The starting design is an 86-residue helical minibinder that rests its third and fourth helices against a bacterial enzyme, [ribosomal protein bS18]-alanine N-acetyltransferase. All structures and binding outcomes described here are computed predictions, not measurements.

Target sequence: MTRVASPADLDAIMAVEQASFDTSRQWSRTSWAEEISPADHRLTLVAGEDEVAAVATFHGFDVADLDRIMVTPAARGQGLAVGLLSRGIDWARSRGCHTMMLEVRRDNDPAISLYQRFGFETISQRPNYYGGGVDALVMSVDLPATTTEENHV

Starting design: MSVDWEEFYEELREKKDLDEETLEELYDFLRENFEELKEEFGDQAGLILFYLKLRLKDFVAEKIEQPVLADQIYRFFRDFFVRLNQ

A model of the two together, with the target as the first chain:
Amino acid sequence: MTRVASPADLDAIMAVEQASFDTSRQWSRTSWAEEISPADHRLTLVAGEDEVAAVATFHGFDVADLDRIMVTPAARGQGLAVGLLSRGIDWARSRGCHTMMLEVRRDNDPAISLYQRFGFETISQRPNYYGGGVDALVMSVDLPATTTEENHV
Amino acid sequence: MSVDWEEFYEELREKKDLDEETLEELYDFLRENFEELKEEFGDQAGLILFYLKLRLKDFVAEKIEQPVLADQIYRFFRDFFVRLNQ
């Protein structure tokens, strides 16, 4: 079940962070505590069956930014990232964002395939952005406005 | 839409444990690049902030071997920016 993160999720989010990234690339506990605190310009979502196994965080101004999305290795392939991204896009639309943007490792074929299925297209490439010869792709998708924010189509 | 750069500098110095050289480099980088991006994108805060994040990550990776530092400084600046432009 995908839901909005709360302060009670902090330990679980840190566990997903630690399972997903090398120590040198991990966000600190303090950073995540700040990210999940309530604010109009951001949204952090969590997903999983019995325990939180996936996390995504978004920022929304005129353009939405998918800043981090992570799924524990054990929970991959279960559609958790699809659910996080779908709900993050709905949130971005509800805020009036006309575009969502992200950066992704060029060698992360599963993530790129996921983003392409949501209509993201590569708009630029940044050489050696991740170090070790690994480029980043900058991807973008247009978010057309709905007829009304409170009604479905 | 604007940034009080003197106030930002003082908050950065006070709240982040950075040596003076790193502090000055990050401050100068953020100020120059934000103003350049604002000149290009006008009041499109989301675009400005997204590309500032990308440039900051490149800068930190090239000049400072602390990959997570860019994320920390970007979020610090973003939250500062939101407070000033609420």
């Amino acid at each position: 079940m995908t839901r909005v993160a709360s302060p009670a999720d902090l330990d679980a989010i840190m566990a997903v962070e630690q399972a997903s990234f090398d120590t040198s690339r991990q966000w600190s506990r303090t950073s995540w505590a700040e990210e999940i605190s309530p604010a109009d310009h951001r949204l952090t979502l969590v997903a999983g069956e019995d325990e939180v196994a996936a996390v995504a965080t978004f920022h929304g101004f005129d353009v939405a930014d998918l800043d981090r999305i992570m799924v524990t290795p054990a929970a991959r392939g279960q559609g958790l990232a699809v659910g996080l991204l779908s709900r993050g896009i709905d949130w971005a639309r509800s805020r009036g964002c006309h575009t969502m943007m992200l950066e992704v490792r060029r060698d992360n074929d599963p993530a790129i395939s996921l983003y392409q299925r949501f209509g993201f297209e590569t708009i630029s490439q940044r050489p050696n952005y991740y170090g070790g010869g690994v480029d980043a792709l900058v991807m973008s998708v247009d978010l057309p406005a709905t007829t009304t924010e409170e009604n479905h189509v | 839409m604007s940034v009080d750069w003197e106030e930002f500098y003082e908050e950065l110095r006070e709240k982040k444990d950075l040596d003076e050289e790193t502090l000055e480099e990050l401050y100068d980088f953020l100020r120059e690049n934000f103003e350049e991006l604002k000149e290009e994108f006008g009041d499109q805060a989301g675009l400005i902030l997204f590309y500032l994040k990308l440039r900051l990550k490149d800068f930190v990776a090239e000049k400072i071997e602390q990959p997570v530092l860019a994320d920390q400084i970007y979020r610090f600046f973003r939250d500062f920016f939101v407070r000033l432009n609420q």

Helix 3 of the binder lies across the target's strands. Its Phe50 sits against target Asp65, Met101, Leu102 and Val138, while its Lys53 reaches an acidic cluster formed by Asp65, Asp67 and Glu103. Helix 4 runs from target Trp27 toward His41 and Phe61. Each new design is made from the best design so far, initially this one, and its changes are kept only if predicted binding improves.

The first design carries L54R and D58F in helix 3. Leu54 lies against target Glu103, Arg126 and Tyr129, and Asp58 forms a salt bridge with Arg126 and touches Tyr129. For this pair, the model expects binding to fall. Arg54 pairs with target Asp65 and Glu103, but binder Lys53 loses Glu103, and Phe58 keeps only the tyrosine contact. The new salt bridges may not repay the lost packing and charge pairing.

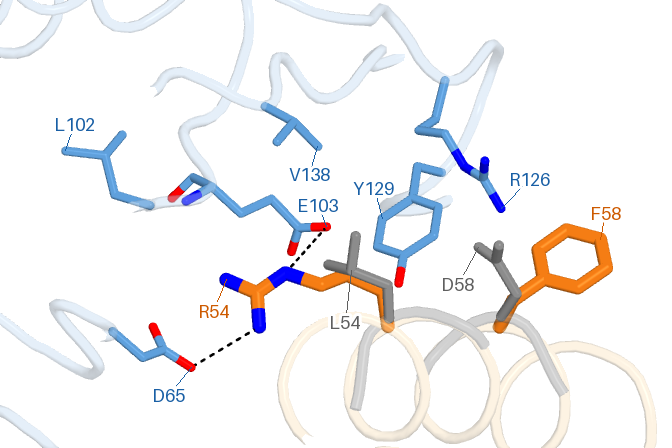
L54R and D58F near target Asp65, Glu103, Arg126 and Tyr129, with old side chains in gray, new ones in orange and target residues in blue. These views use one predicted model apiece and draw its polar contacts as dashes; only those that persist from model to model count as bonds in the text.

The next design combines L54R with K57L, replacing a lysine that pairs with target Glu103 and leans on Tyr129. Carrying these changes, the binder is predicted to bind less well than the starting design. Leu57 retains the tyrosine contact and Arg54 takes up Glu103, while binder Lys53 loses both Asp65 and Glu103. An arginine at 54 seems to compete with its neighbor for the same acids.

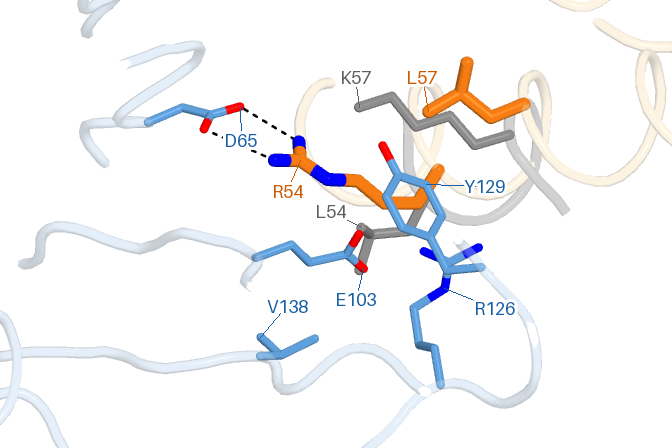
L54R and K57L beside target Asp65, Glu103, Arg126 and Tyr129.

R55H and D71E alter both contact helices. Arg55 only grazes target Arg126, whereas Asp71 rests on and hydrogen-bonds to Trp27, close to the negative charge of target Asp67. Introducing them is expected to leave binding about the same. His55 remains marginal, and Glu71 touches Trp27 without the hydrogen bond or the close approach to Asp67. A lost bond and a relieved repulsion may roughly cancel.

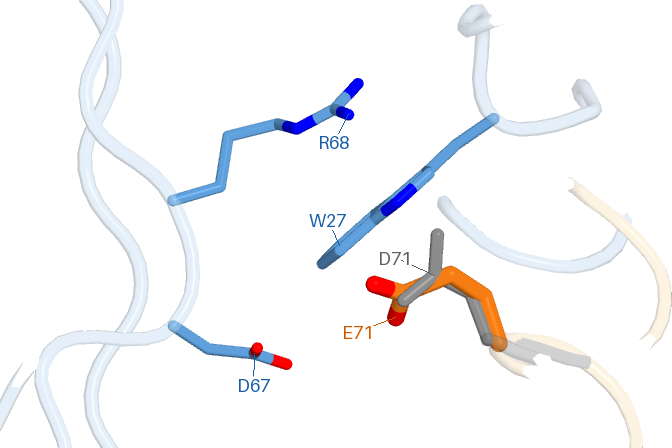
D71E with target Trp27, Asp67 and Arg68.

In helix 3, G46L replaces a glycine that makes a backbone hydrogen bond to target Asp62, and K53Q replaces the lysine at the acidic cluster. With these in place, the modelled binder plausibly binds far worse. It has no reliable placement, so its contacts cannot be read. Glutamine cannot balance the cluster's charge, and leucine may crowd the close approach to Asp62; either could be responsible.

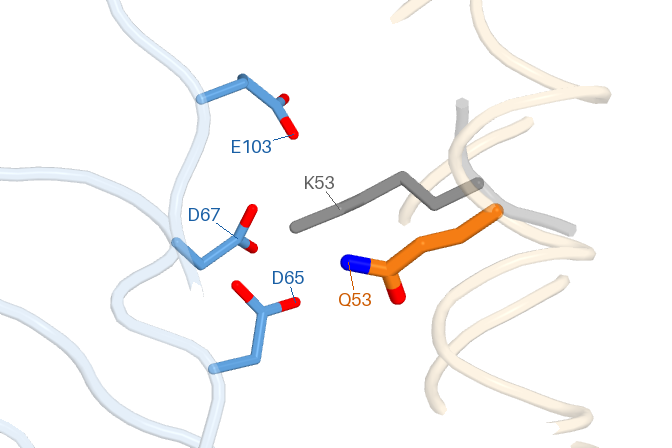
K53Q, laid onto the earlier design's pose, with target Asp65, Asp67 and Glu103.

D71N and R78P both lie in helix 4. Asp71 contacts target Trp27, and Arg78 pairs with Glu35 and hydrogen-bonds to His59. Here the model expects binding to fall sharply. Asn71 and Pro78 still touch Trp27 and His59, respectively, but the polar bonds are gone, and binder Arg75 trades target Ser31 for Glu35. Proline, lacking a backbone amide hydrogen, probably also strains the middle of the helix, although its effect is not isolated.

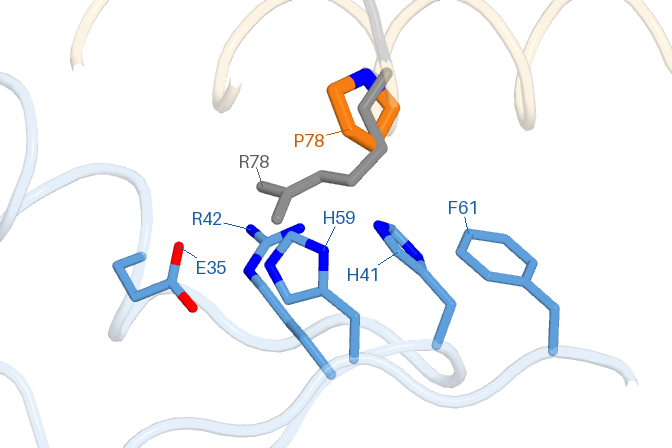
R78P among target Glu35, His41, Arg42, His59 and Phe61.

V68Y enlarges a valine that rests on target Trp27, and Y74F trims a tyrosine that just brushes His59 and Asp65. Carrying both, the binder is essentially unchanged in predicted binding. Tyr68 meets target Ser24 and hydrogen-bonds to Arg25, apparently an even exchange, while Phe74 finds no lasting partner. Binder Lys53 loses Glu103 here too, so that loss alone need not be costly.

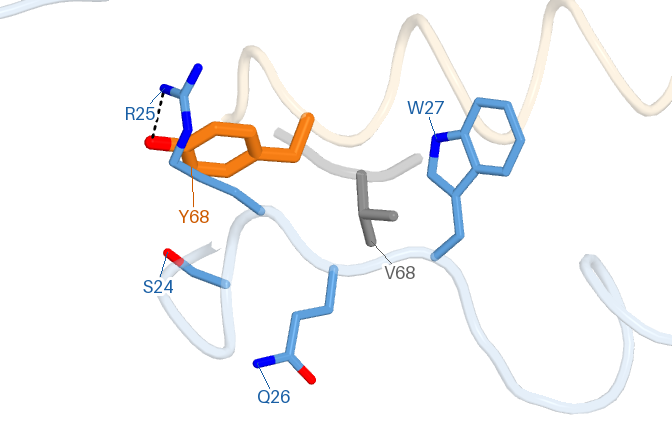
V68Y beside target Ser24, Arg25, Gln26 and Trp27.

K53H and D71Y put rings in place of the lysine at the target's acidic cluster and the aspartate on its Trp27. Introducing them is expected to lower binding greatly, and no dependable arrangement emerges. Histidine is short and mostly neutral, probably a poor substitute for lysine, though the bulky tyrosine may also contribute.

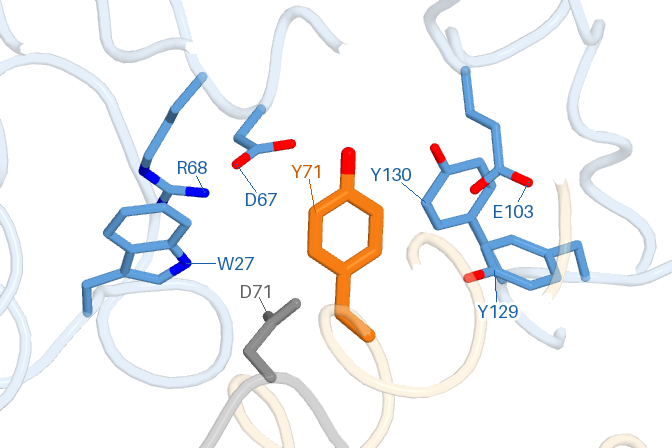
D71Y near target Trp27, Asp67, Arg68, Glu103 and Tyr129.

A61E and Q72N sit at the edge of the interface, where Ala61 has no consistent contact and Gln72 scarcely reaches target Ser31. With them in place, the modelled binder plausibly binds better. The shorter Asn72 hydrogen-bonds to Ser31, and Glu61 lightly touches target Arg25 and Gly131. Binder Leu69 also settles on Arg25 and Trp27, and Asp71 pairs with target Arg68. A closer fit along this edge may explain the gain. Both changes pass into the best design so far.

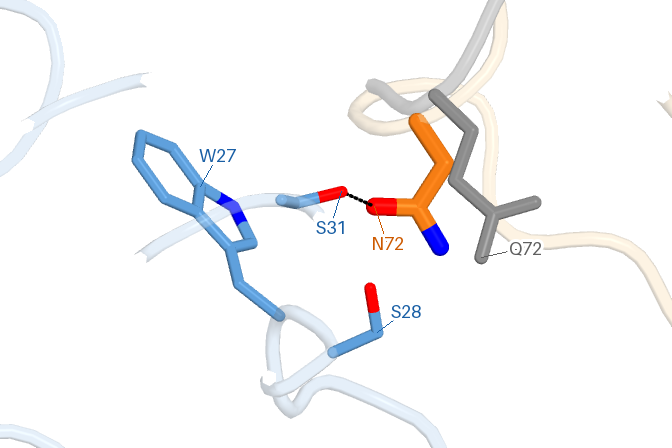
Q72N with target Trp27, Ser28 and Ser31.

L47P changes a leucine that touches target Val63, and L84Q changes one with no regular partner. For this pair, the model expects binding to fall. Pro47 still meets Val63 and Gln84 stays free, but binder Leu69 leaves target Arg25 and Trp27, and Asp71 loses Arg68. The local contacts do not explain these distant losses.

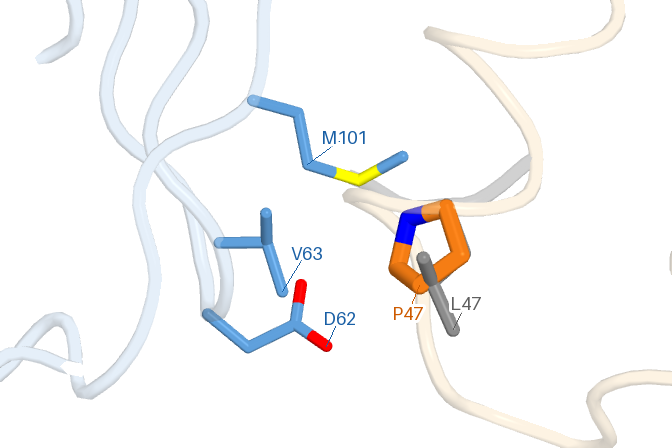
L47P near target Asp62, Val63 and Met101.

L49V and F50L shrink neighboring side chains: Leu49 lies on target Phe61, and Phe50 spans Asp65, Met101, Leu102 and Val138. Carrying them, the binder is greatly impaired in predicted binding relative to the best design so far. Val49 keeps Phe61, but Leu50 reaches only Met101, and binder Ala45 loses its backbone bond to Asp62. Leucine probably cannot cover the surface that the ring did.

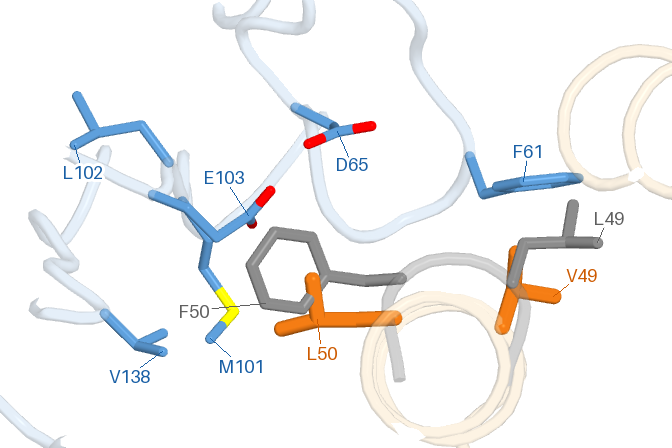
F50L and L49V with target Phe61, Asp65, Met101, Leu102 and Val138.

Y51F removes the hydroxyl from a tyrosine on target Met101, and L54D replaces the leucine among Glu103, Arg126 and Tyr129. Introducing them is expected to lower binding steeply. Phe51 retains Met101. Asp54 pairs with Arg126 but brings its negative charge close to Glu103, which parts from binder Lys53. Designs with either charge at 54 have now suffered, suggesting that this site prefers a nonpolar group.

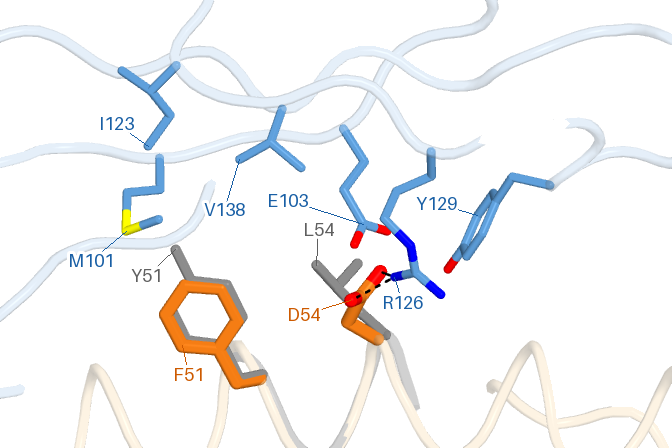
L54D and Y51F beside target Met101, Glu103, Arg126 and Tyr129.

The next design pairs K53Q, at the target's acidic cluster, with L69R, at a leucine resting on target Arg25 and Trp27. With these in place, the modelled binder plausibly binds far worse. Arg69 hydrogen-bonds to the target backbone at Ser24 and Gln26, while Gln53 merely skims Asp67 and Tyr129. New bonds at the rim seem unable to replace the central salt bridges.

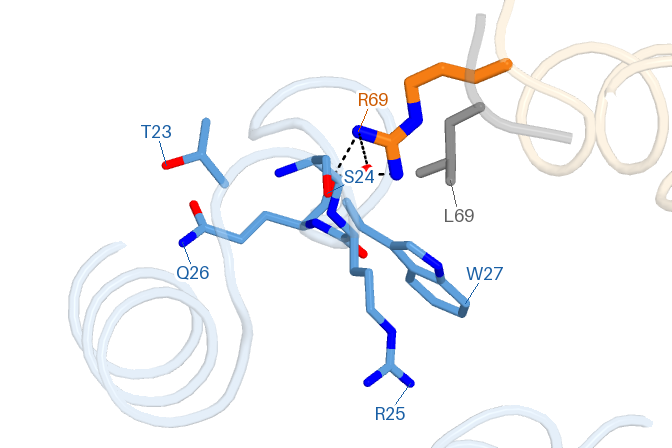
L69R along target Ser24, Arg25, Gln26 and Trp27.

F50V and K53L put aliphatic side chains in place of the ring on the target's Met101 patch and the lysine at its acidic cluster. The model expects binding to drop a long way, and it cannot place the binder with confidence. Losing broad packing and charge pairing together probably leaves helix 3 unanchored.

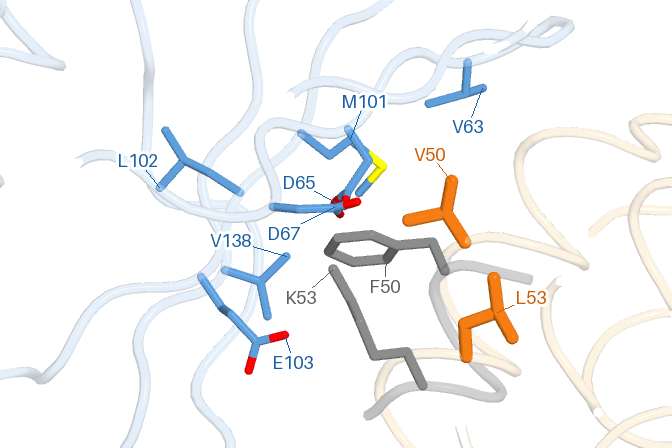
F50V and K53L with target Asp65, Asp67, Met101, Glu103 and Val138.

F50Y adds a hydroxyl to that same ring, and Y51R replaces the tyrosine on target Met101. Carrying both, the binder is weaker in computed binding. Tyr50 keeps much of the packing and hydrogen-bonds to target Glu103 and the Leu102 backbone. Arg51, however, holds no contact, and binder Ala45 and Leu47 let go of Asp62 and Val63. Loosening the start of helix 3 may outweigh the added bonds.

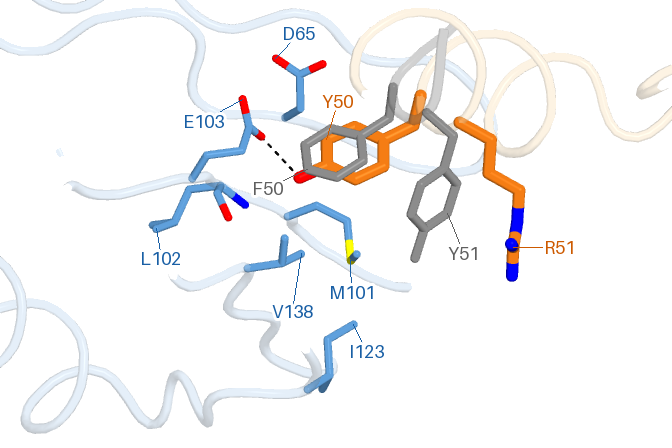
F50Y and Y51R near target Asp65, Met101, Leu102, Glu103 and Val138.

D58Q replaces the aspartate paired with target Arg126, and E65G replaces a binder loop residue with no stable contact. Introducing them is predicted to strengthen binding. Gln58 hydrogen-bonds to the backbone of target Pro127 and lies against Tyr129, and binder Lys57 regains its salt bridge to Glu103. Gly65 remains out of contact. Glutamine's longer reach, a more flexible loop or both may help, and the pair is carried forward.

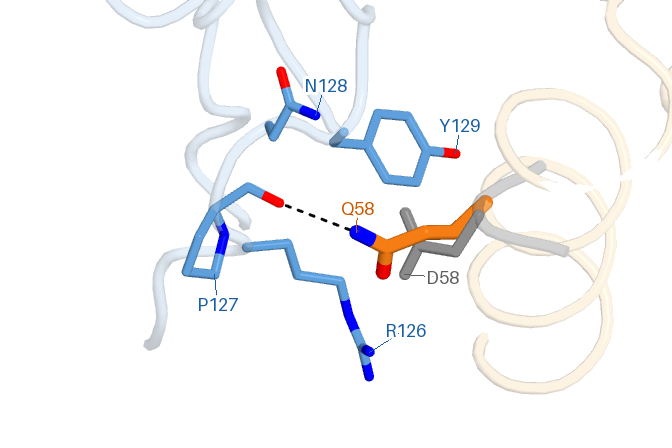
D58Q beside target Arg126, Pro127, Asn128 and Tyr129.

E25Q alters a helix 2 residue with no regular target partner, and L47P again replaces the leucine on target Val63. With these in place, the binder is predicted to bind worse than the best design so far. Pro47 keeps Val63 and Gln25 gains nothing, so the contacts offer no explanation.

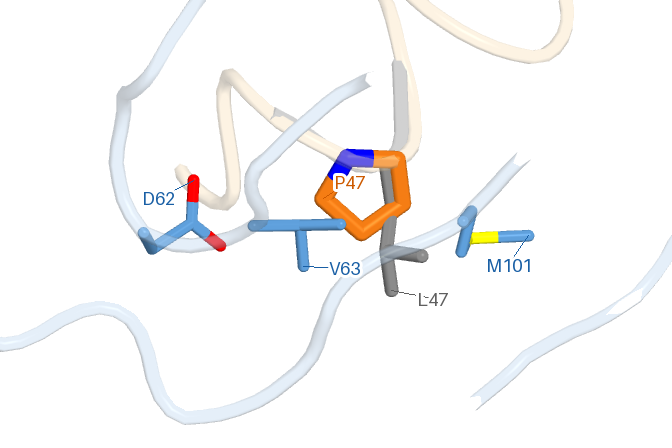
L47P with target Asp62, Val63 and Met101.

Another design joins L47P, at the contact with target Val63, to Y74M, at the tyrosine that grazes His59 and Asp65. For this pair, the model expects binding to rise, and both changes are kept. Pro47 stays on Val63, and Met74 has no persistent contact. Binder Leu54 gains a backbone hydrogen bond to Tyr129 and Arg75 settles against target Ser31 and Glu34, although binder Gln58 loses Pro127 and Arg78 loses Glu35. Since the other L47P designs fare worse, Met74 may be helping by adjusting how the helices pack, but it is never tested alone.

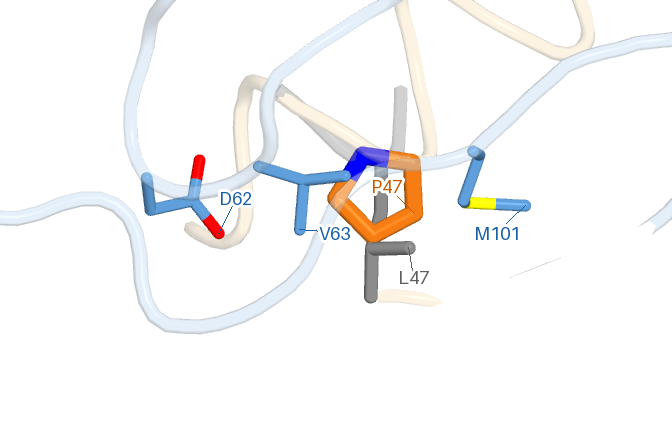
L47P beside target Asp62, Val63 and Met101.

The best design overall thus carries L47P, D58Q, A61E, E65G, Q72N and Y74M. It is predicted to bind far better than the start, with a confidently modelled interface.

Final design: MSVDWEEFYEELREKKDLDEETLEELYDFLRENFEELKEEFGDQAGPILFYLKLRLKQFVEEKIGQPVLADNIMRFFRDFFVRLNQ

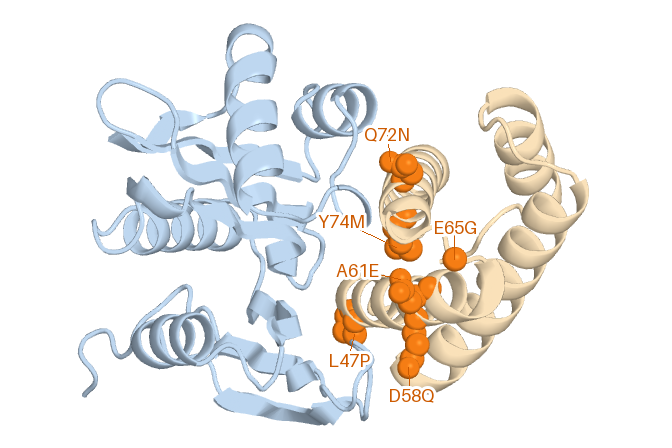
The final complex, with the target in pale blue, the binder in pale orange and side chains that differ from the start as orange spheres.

Against this target, the predictions favor a binder anchored by helix 3: an aromatic ring at 50 on the Met101 and Val138 patch, a lysine at 53 among Asp65, Asp67 and Glu103, and a nonpolar leucine at 54 against Arg126 and Tyr129. Binder Tyr51 and backbone bonds from positions 45 and 46 to target Asp62 support this core. Around it, the favored design uses polar side chains, with Gln58 at target Arg126 and Tyr129, Glu61 at Arg25, Asn72 at Ser31, Arg75 at Glu34 and Glu35, and Arg78 at His59.

The predictions disfavor removing the charge at 53, shrinking the ring at 50, placing either charge at 54 and putting proline in the middle of helix 4. Proline near the start of helix 3 can be accommodated, depending on its companion change. Because every design alters two residues, the firmest lessons are those that recur with different partners, at binder positions 50, 53 and 54.